Student: What surface does the binder cover on this target, a protein with a PadR-type transcription regulator domain?

Target: MLRRIILGFMGLHILYHASREPITGAFIMKELERHGYNVSPGTIYPLLRKMESSGLLKSRWEVRNGRKVRIYEITQEGLKLLEEGRKKVRELCNEILGEKK

Starting binder: SDEDDDDISDEELLKMMGPEYRKYVKRALKYEKKAEKRGGIDEETLAAIMEVIAKLAKSTYEEIVLN

Predicted complex (target, then binder):
């Protein structure tokens, strides 16, 4: 139960970044560290694949500096989930953290 | 769930938590295990989980709502 909750918050961070620009696994590992996570490739790539299979992300290959890199982009379903996530996180923070903005 | 082949173990979960979150996650996992042996989630377990949620939600709010 707790691990699914934690992965859910990580998923919202991933959707947020994917909504702004196409992302790589390496990029999102660095961004998650800024939010207090310490994720490995063994954790992040299965999560990205699960999000893709759930229809929240889509991916393609690009060649960058002579190497193939998988690029993830947000889908319309992912954008809908991100917006619902914004609403719920705002409500949650107001109820639990309320007096702190 | 029983389909835990893709699930992260408790040890891996703790490793993916930075120092500021790790003690709260460890406490919540400890309470979950105790509550499971008693056949359900009790108030202490919910409180420990909510403490983890509150800390993670603040960081997520700052990124996805305020940005």
């Amino acid at each position: 139960m707790l691990r699914r909750i934690i992965l859910g918050f990580m998923g919202l961070h991933i959707l947020y970044h994917a909504s702004r620009e196409p992302i790589t696994g390496a990029f999102i590992m660095k961004e998650l560290e800024r939010h207090g996570y310490n994720v490995s490739p063994g954790t992040i790539y299965p999560l990205l694949r699960k999000m893709e299979s759930s229809g929240l992300l889509k991916s393609r290959w690009e060649v960058r500096n002579g190497r193939k890199v998988r690029i993830y982009e947000i889908t319309q379903e992912g954008l809908k989930l991100l917006e619902e996530g914004r609403k719920k996180v705002r409500e949650l923070c107001n109820e639990i953290l309320g007096e702190k903005k | 769930s029983d389909e835990d082949d893709d699930d992260i173990s408790d040890e891996e979960l703790l490793k993916m938590m930075g120092p500021e979150y790790r003690k709260y996650v460890k406490r919540a996992l400890k309470y979950e295990k105790k509550a499971e042996k008693r056949g359900g989630i009790d108030e202490e377990t919910l409180a420990a989980i909510m403490e983890v949620i509150a800390k993670l939600a603040k960081s997520t709010y700052e990124e996805i709502v305020l940005n």

Tutor: A largely helical, nonpolar face including the target's L2, I6, F9 and L92, bordered by R3, the histidines H13, H17 and H35, and a loop around N38. All the complexes are computer models, so every binding outcome is a prediction, not a measurement.

Student: The first mutant has I8→W, L13→F and E32→F. Binder I8 touches target R3 and L7, L13 touches R3 and I6, and E32 hydrogen-bonds to L2's backbone.

Tutor: It ranks lower than the start, which remains the working design. W8 adds target T43 and F13 keeps its partners, but F32 loses the bond and binder V25 leaves target I6. Those losses may outweigh the added bulk.

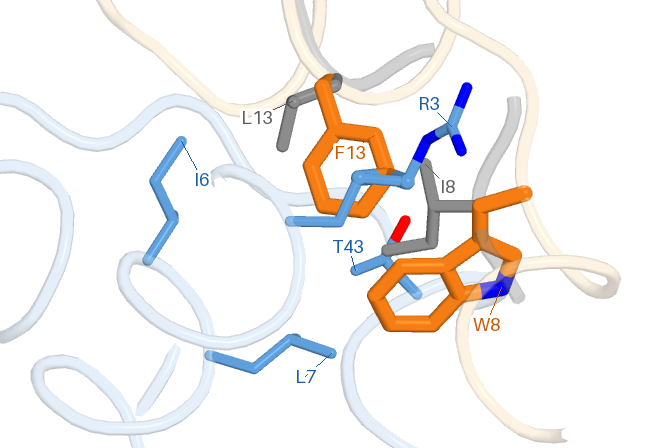
I8→W and L13→F near target R3, I6, L7 and T43, with old side chains gray, new ones orange and target residues blue. The close-ups each come from a single predicted structure, whose polar contacts are dashed; a bond that most other predictions lack is treated as absent in the text.

Student: What about N67→Q, where the binder's tail grazes target Y16?

Tutor: It is predicted to be harmless, with about the same rank, and isn't kept. The longer glutamine rests against Y16, apparently to little effect.

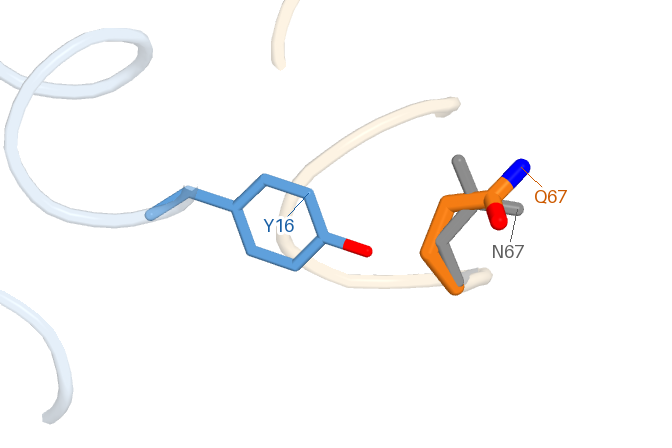
N67→Q beside target Y16.

Student: And L56→M? This leucine in the binder's third helix sits against target I6, F9 and Y37.

Tutor: A predicted gain, giving a new working design. Methionine keeps those partners, while binder Y21 gains target Y37 and binder E32 loses its bond. A flexible, unbranched chain may fit this nonpolar patch better.

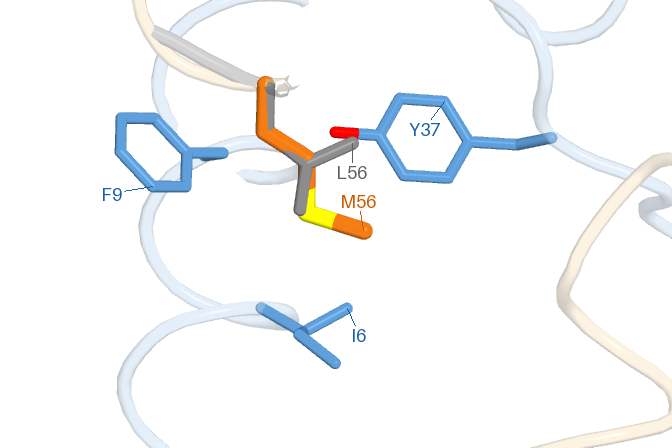
L56→M with target I6, F9 and Y37.

Student: Next come L13→Q, M16→K and K58→L. L13 lies on target R3 and I6, M16 on M10 and T43 with a backbone bond to N38, and K58 on L97.

Tutor: This ranks far lower, with no reliable placement on the target. Making two nonpolar contact residues polar is a plausible cause.

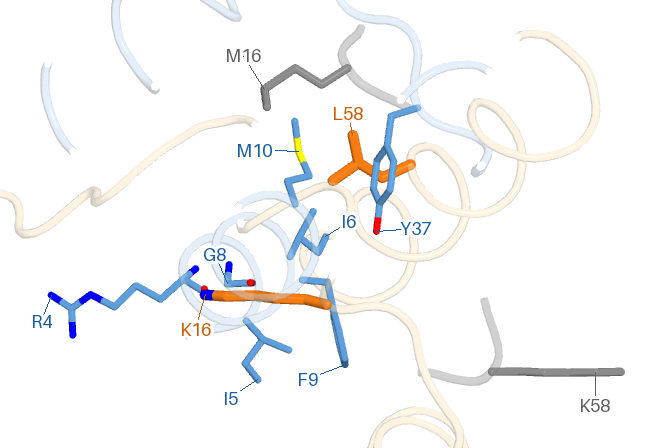
M16→K and K58→L, overlaid on the earlier design's pose, near target I6, F9, M10 and Y37.

Student: Suppose K58→L comes with Y21→S instead. The tyrosine touches target G36 and Y37 and bonds to H35's backbone.

Tutor: The predicted loss is large. L58 keeps target L97 and adds C93, whereas S21 has no lasting contact. That points toward the missing ring, without isolating it.

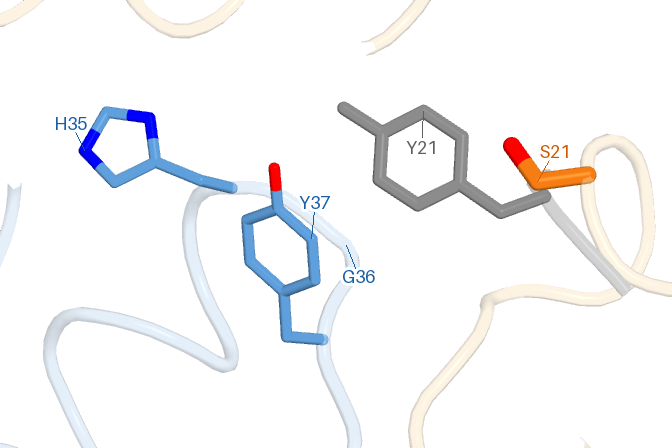
Y21→S near target H35, G36 and Y37.

Student: How about I49→T, A57→S, K58→R and V65→A? I49 brushes target M1 and L2, A57 meets F9 and L92, K58 meets L97, and V65 meets R86.

Tutor: Together they are predicted to be very harmful, and the docking becomes uncertain. Serine may suit the greasy spot by target F9 poorly, but the blame can't be divided.

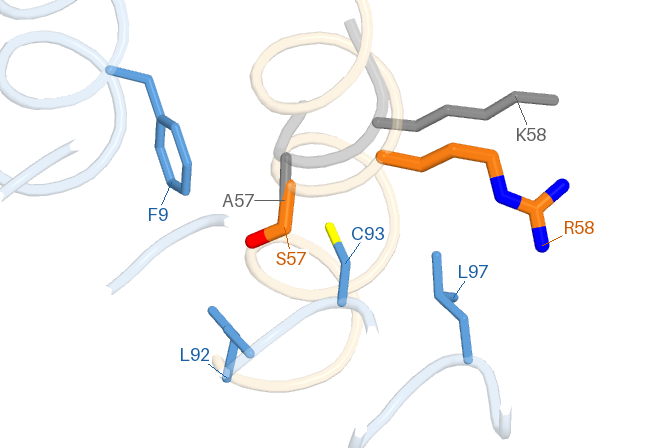
A57→S and K58→R near target F9, L92, C93 and L97.

Student: What does N67→Q do now that M56 is present? The asparagine still only skims target Y16.

Tutor: The rank hardly moves, so it stays out. Q67 again lies on Y16, and binder E32 regains its bond to target L2.

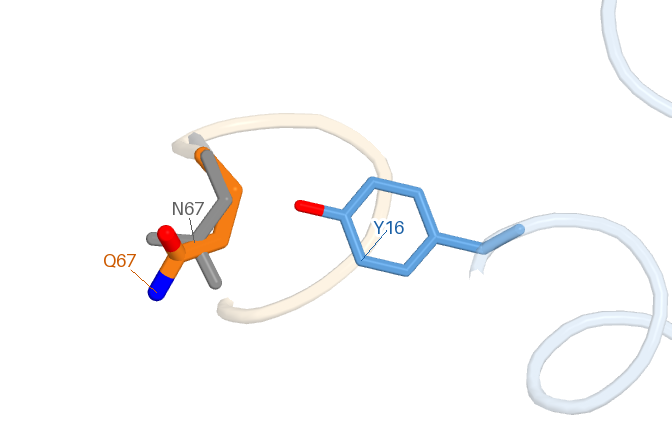
N67→Q next to target Y16.

Student: Then D6→E with K55→P? D6 forms a salt bridge with target R4, and K55 has no stable partner.

Tutor: The pair ranks higher and joins the working design. E6 only grazes R4 and P55 makes no steady contact, but binder V52 gains target I6 and E32's bond returns. Proline might adjust the third helix, though that is a guess.

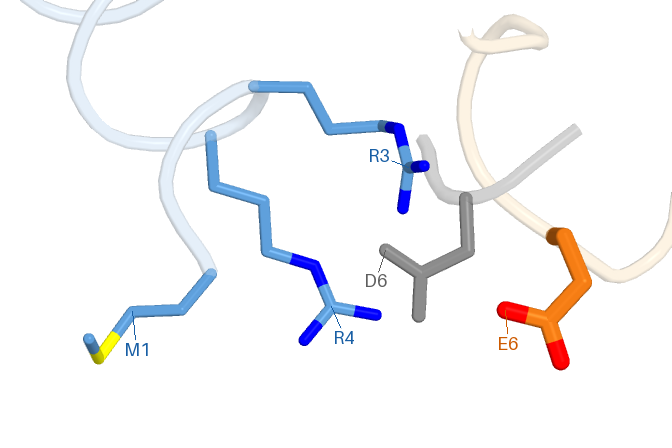
D6→E near target M1, R3 and R4.

Student: Does K37→A matter? That second-helix lysine has no lasting target contact.

Tutor: It is predicted to be harmful. Alanine has none either, yet binder I41 leaves target M1 and V52 leaves I6, suggesting an indirect effect.

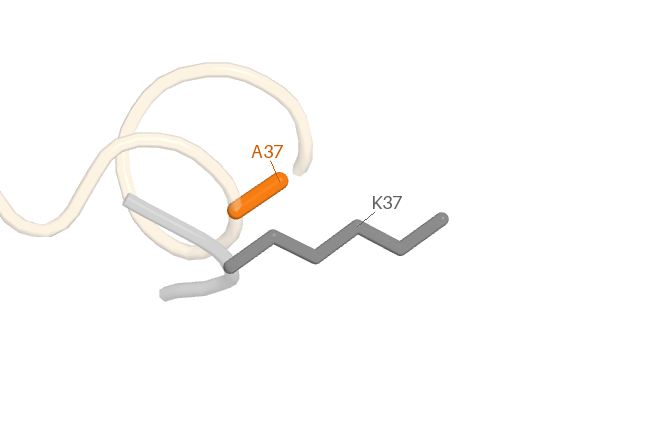
K37→A, with no target residue close enough to draw.

Student: Consider L13→A, A54→G, A57→S and E63→A. L13 contacts target R3 and I6, A54 brushes I96, and A57 contacts F9 and L92. E63 lies on Y16 and hydrogen-bonds to H13, H17 and H35.

Tutor: A large predicted loss, without a trustworthy complex. The edits remove nonpolar surface and the histidine bonds, and glycine can loosen a helix, so several causes are possible.

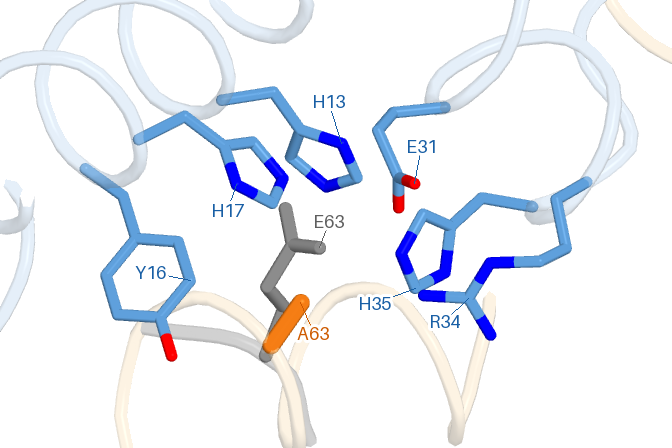
E63→A among target H13, Y16, H17 and H35.

Student: What of D7→G, K26→A, K33→R and N67→Q? D7 grazes target R3, neither lysine has a steady partner, and N67 now rests on Y16.

Tutor: They are predicted to be helpful, and all carry forward. Q67 stays on Y16, G7 and A26 lack stable contacts, R33 approaches the like-charged target R3, and binder T60 loses target L12. These contacts don't explain the gain.

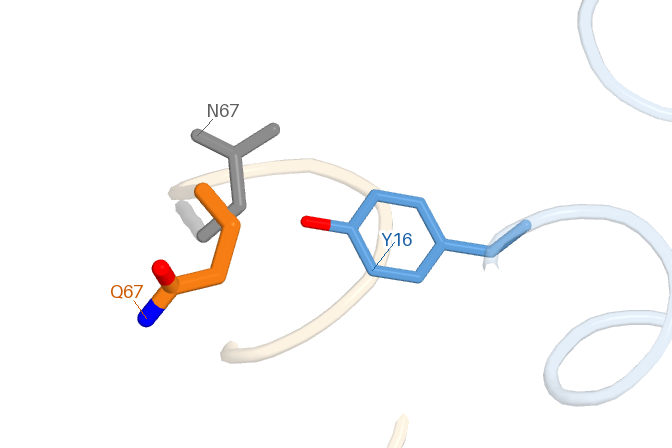
N67→Q alongside target Y16.

Student: Now I8→L, V52→N, A54→S and K58→P. I8 touches target L7 and bonds through its backbone to R3, V52 touches L2, A54 touches I96, and K58 skims C93.

Tutor: The mutant ranks much lower, and its position is unresolved. Polar groups facing nonpolar ones, or another proline in the third helix, could be responsible.

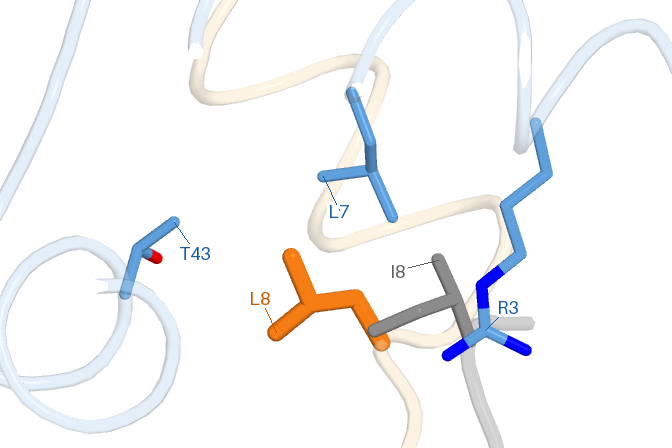
I8→L near target R3, L7 and T43.

Student: And I8→E, G18→N, T60→D and E63→Y? I8 and E63 have the same partners as before. G18 pairs backbones with target G36, while T60 sits on F9 and V89 and bonds to H13.

Tutor: Predicted to be severely harmful, with no dependable binding arrangement. Burying acids near target L7 and F9 is probably costly, and tyrosine may crowd the histidines.

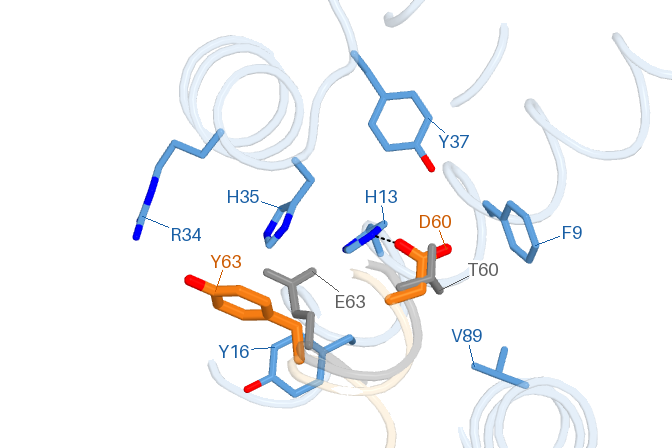
E63→Y and T60→D near target F9, H13, Y16 and H35.

Student: What if K37→A comes with K30→R? Neither lysine steadily touches the target.

Tutor: The pair is predicted to be harmless, ranking about level, and isn't adopted. Neither new residue engages the target, and binder A54 loses target I96. So the earlier cost of K37→A may depend on context.

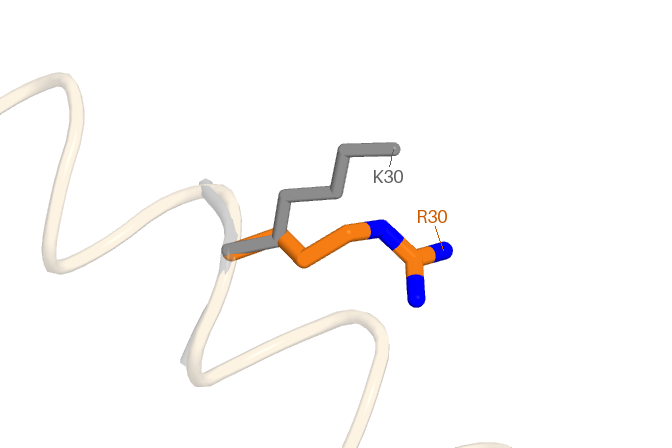
K30→R, with no target residue near enough to show.

Student: Take M16→L, I53→Y, S59→L and Q67→L. M16 contacts target L7, M10, N38, V39 and T43, and I53 contacts L2, I5 and F9. S59 bonds to H35, and Q67 lies on Y16.

Tutor: The predicted loss is steep, and no convincing pose emerges. Tyrosine may be too large at 53, and leucine at 59 cannot make serine's hydrogen bond.

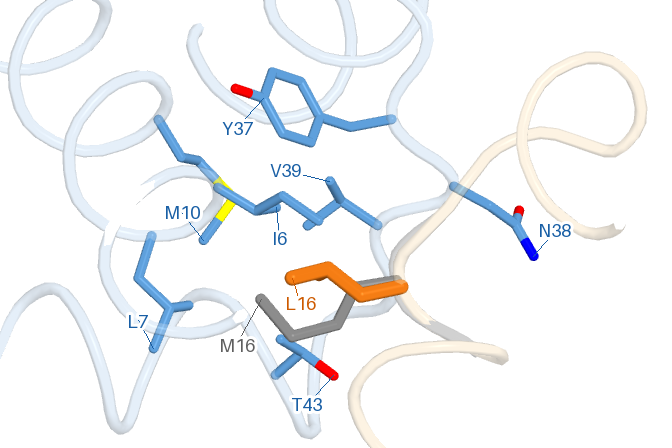
M16→L near target L7, M10, N38, V39 and T43.

Student: How do R22→K and E63→Q fare? R22 just reaches target N38. E63 bonds to the histidines but lies near the like-charged target E31.

Tutor: They rank far lower. Q63 still touches target H13, Y16 and H35, but its hydrogen bonds vanish, and K22 has no steady partner. A new salt bridge from binder E6 to target K50 doesn't compensate. The carboxylate probably matters, although R22→K may contribute.

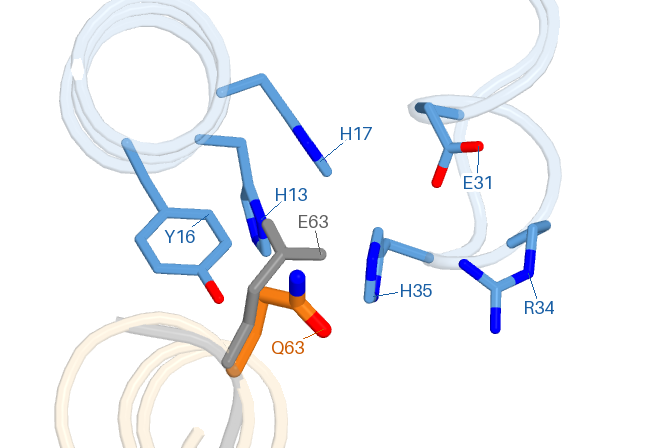
E63→Q with target H13, Y16, H17, E31 and H35.

Student: What about E3→H, L46→R and S59→D? Only S59 has a stable contact, its bond to target H35.

Tutor: This ranks higher and becomes the working design. D59 bonds to both target H13 and H35, H3 grazes target R3, and R46 has no steady contact. Binder E32 loses a bond to target M1, and M56 leaves Y37. Another carboxylate among the histidines is a plausible reason, though it isn't tested alone.

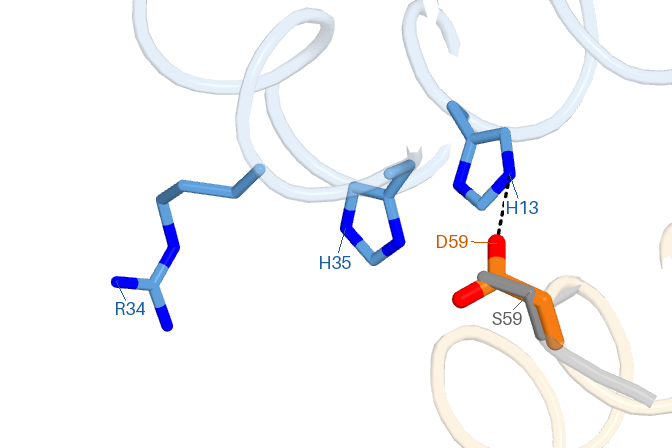
S59→D beside target H13, R34 and H35.

Student: And I53→L, M56→L, I64→V and Q67→R? I53 touches target L2, I5 and F9, M56 touches I6 and F9, I64 touches L12, Y16 and R86, and Q67 touches Y16.

Tutor: A predicted loss, so none is kept. L53 leaves target F9, L56 regains Y37, V64 trades packing on R86 for H13, and R67 only skims Y16. Binder T60 also loses target H13, and V52 loses L2. The third helix seems to seat less well, consistent with the earlier preference for M56.

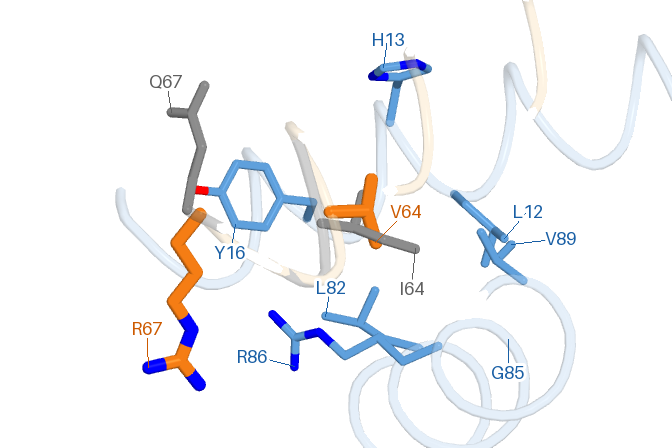
I64→V and Q67→R near target L12, H13, Y16 and R86.

Student: Which design is best overall?

Tutor: The working design, which ranks far higher than the start and has a confidently predicted interface. It carries E3→H, D6→E, D7→G, K26→A, K33→R, L46→R, K55→P, L56→M, S59→D and N67→Q.

Final binder: SDHDDEGISDEELLKMMGPEYRKYVARALKYERKAEKRGGIDEETRAAIMEVIAPMAKDTYEEIVLQ

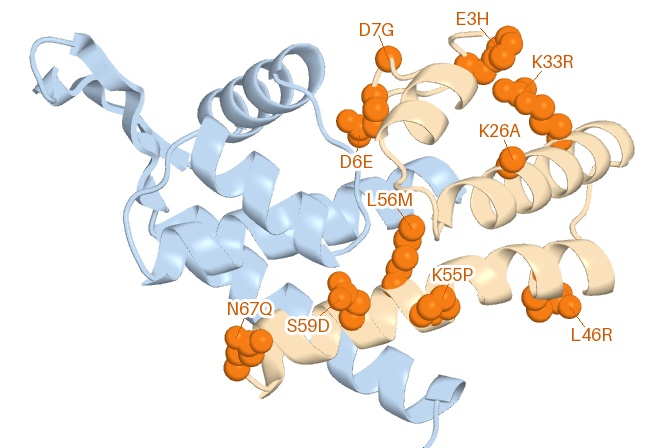
The whole final complex, with the target pale blue, the binder pale orange and side chains that differ from the start as orange spheres.

Student: So what does this target want?

Tutor: The predictions favor nonpolar binder residues over target L2, I5, I6, F9 and L92: V52, I53, a small A57 and a flexible M56, the only gain traced to a single edit. Binder I8, L13 and M16 cover the stretch from target R3 to M10, Y21's ring lies on G36, and Y61 and I64 extend the packing toward V89 and R86.

At the target's histidines, the models favor acidic D59 and E63, with T60's hydroxyl alongside. They disfavor polar or charged replacements in the nonpolar patches, shrinking Y21 and removing E63's charge. Those warnings come from combined edits, so each is an inference.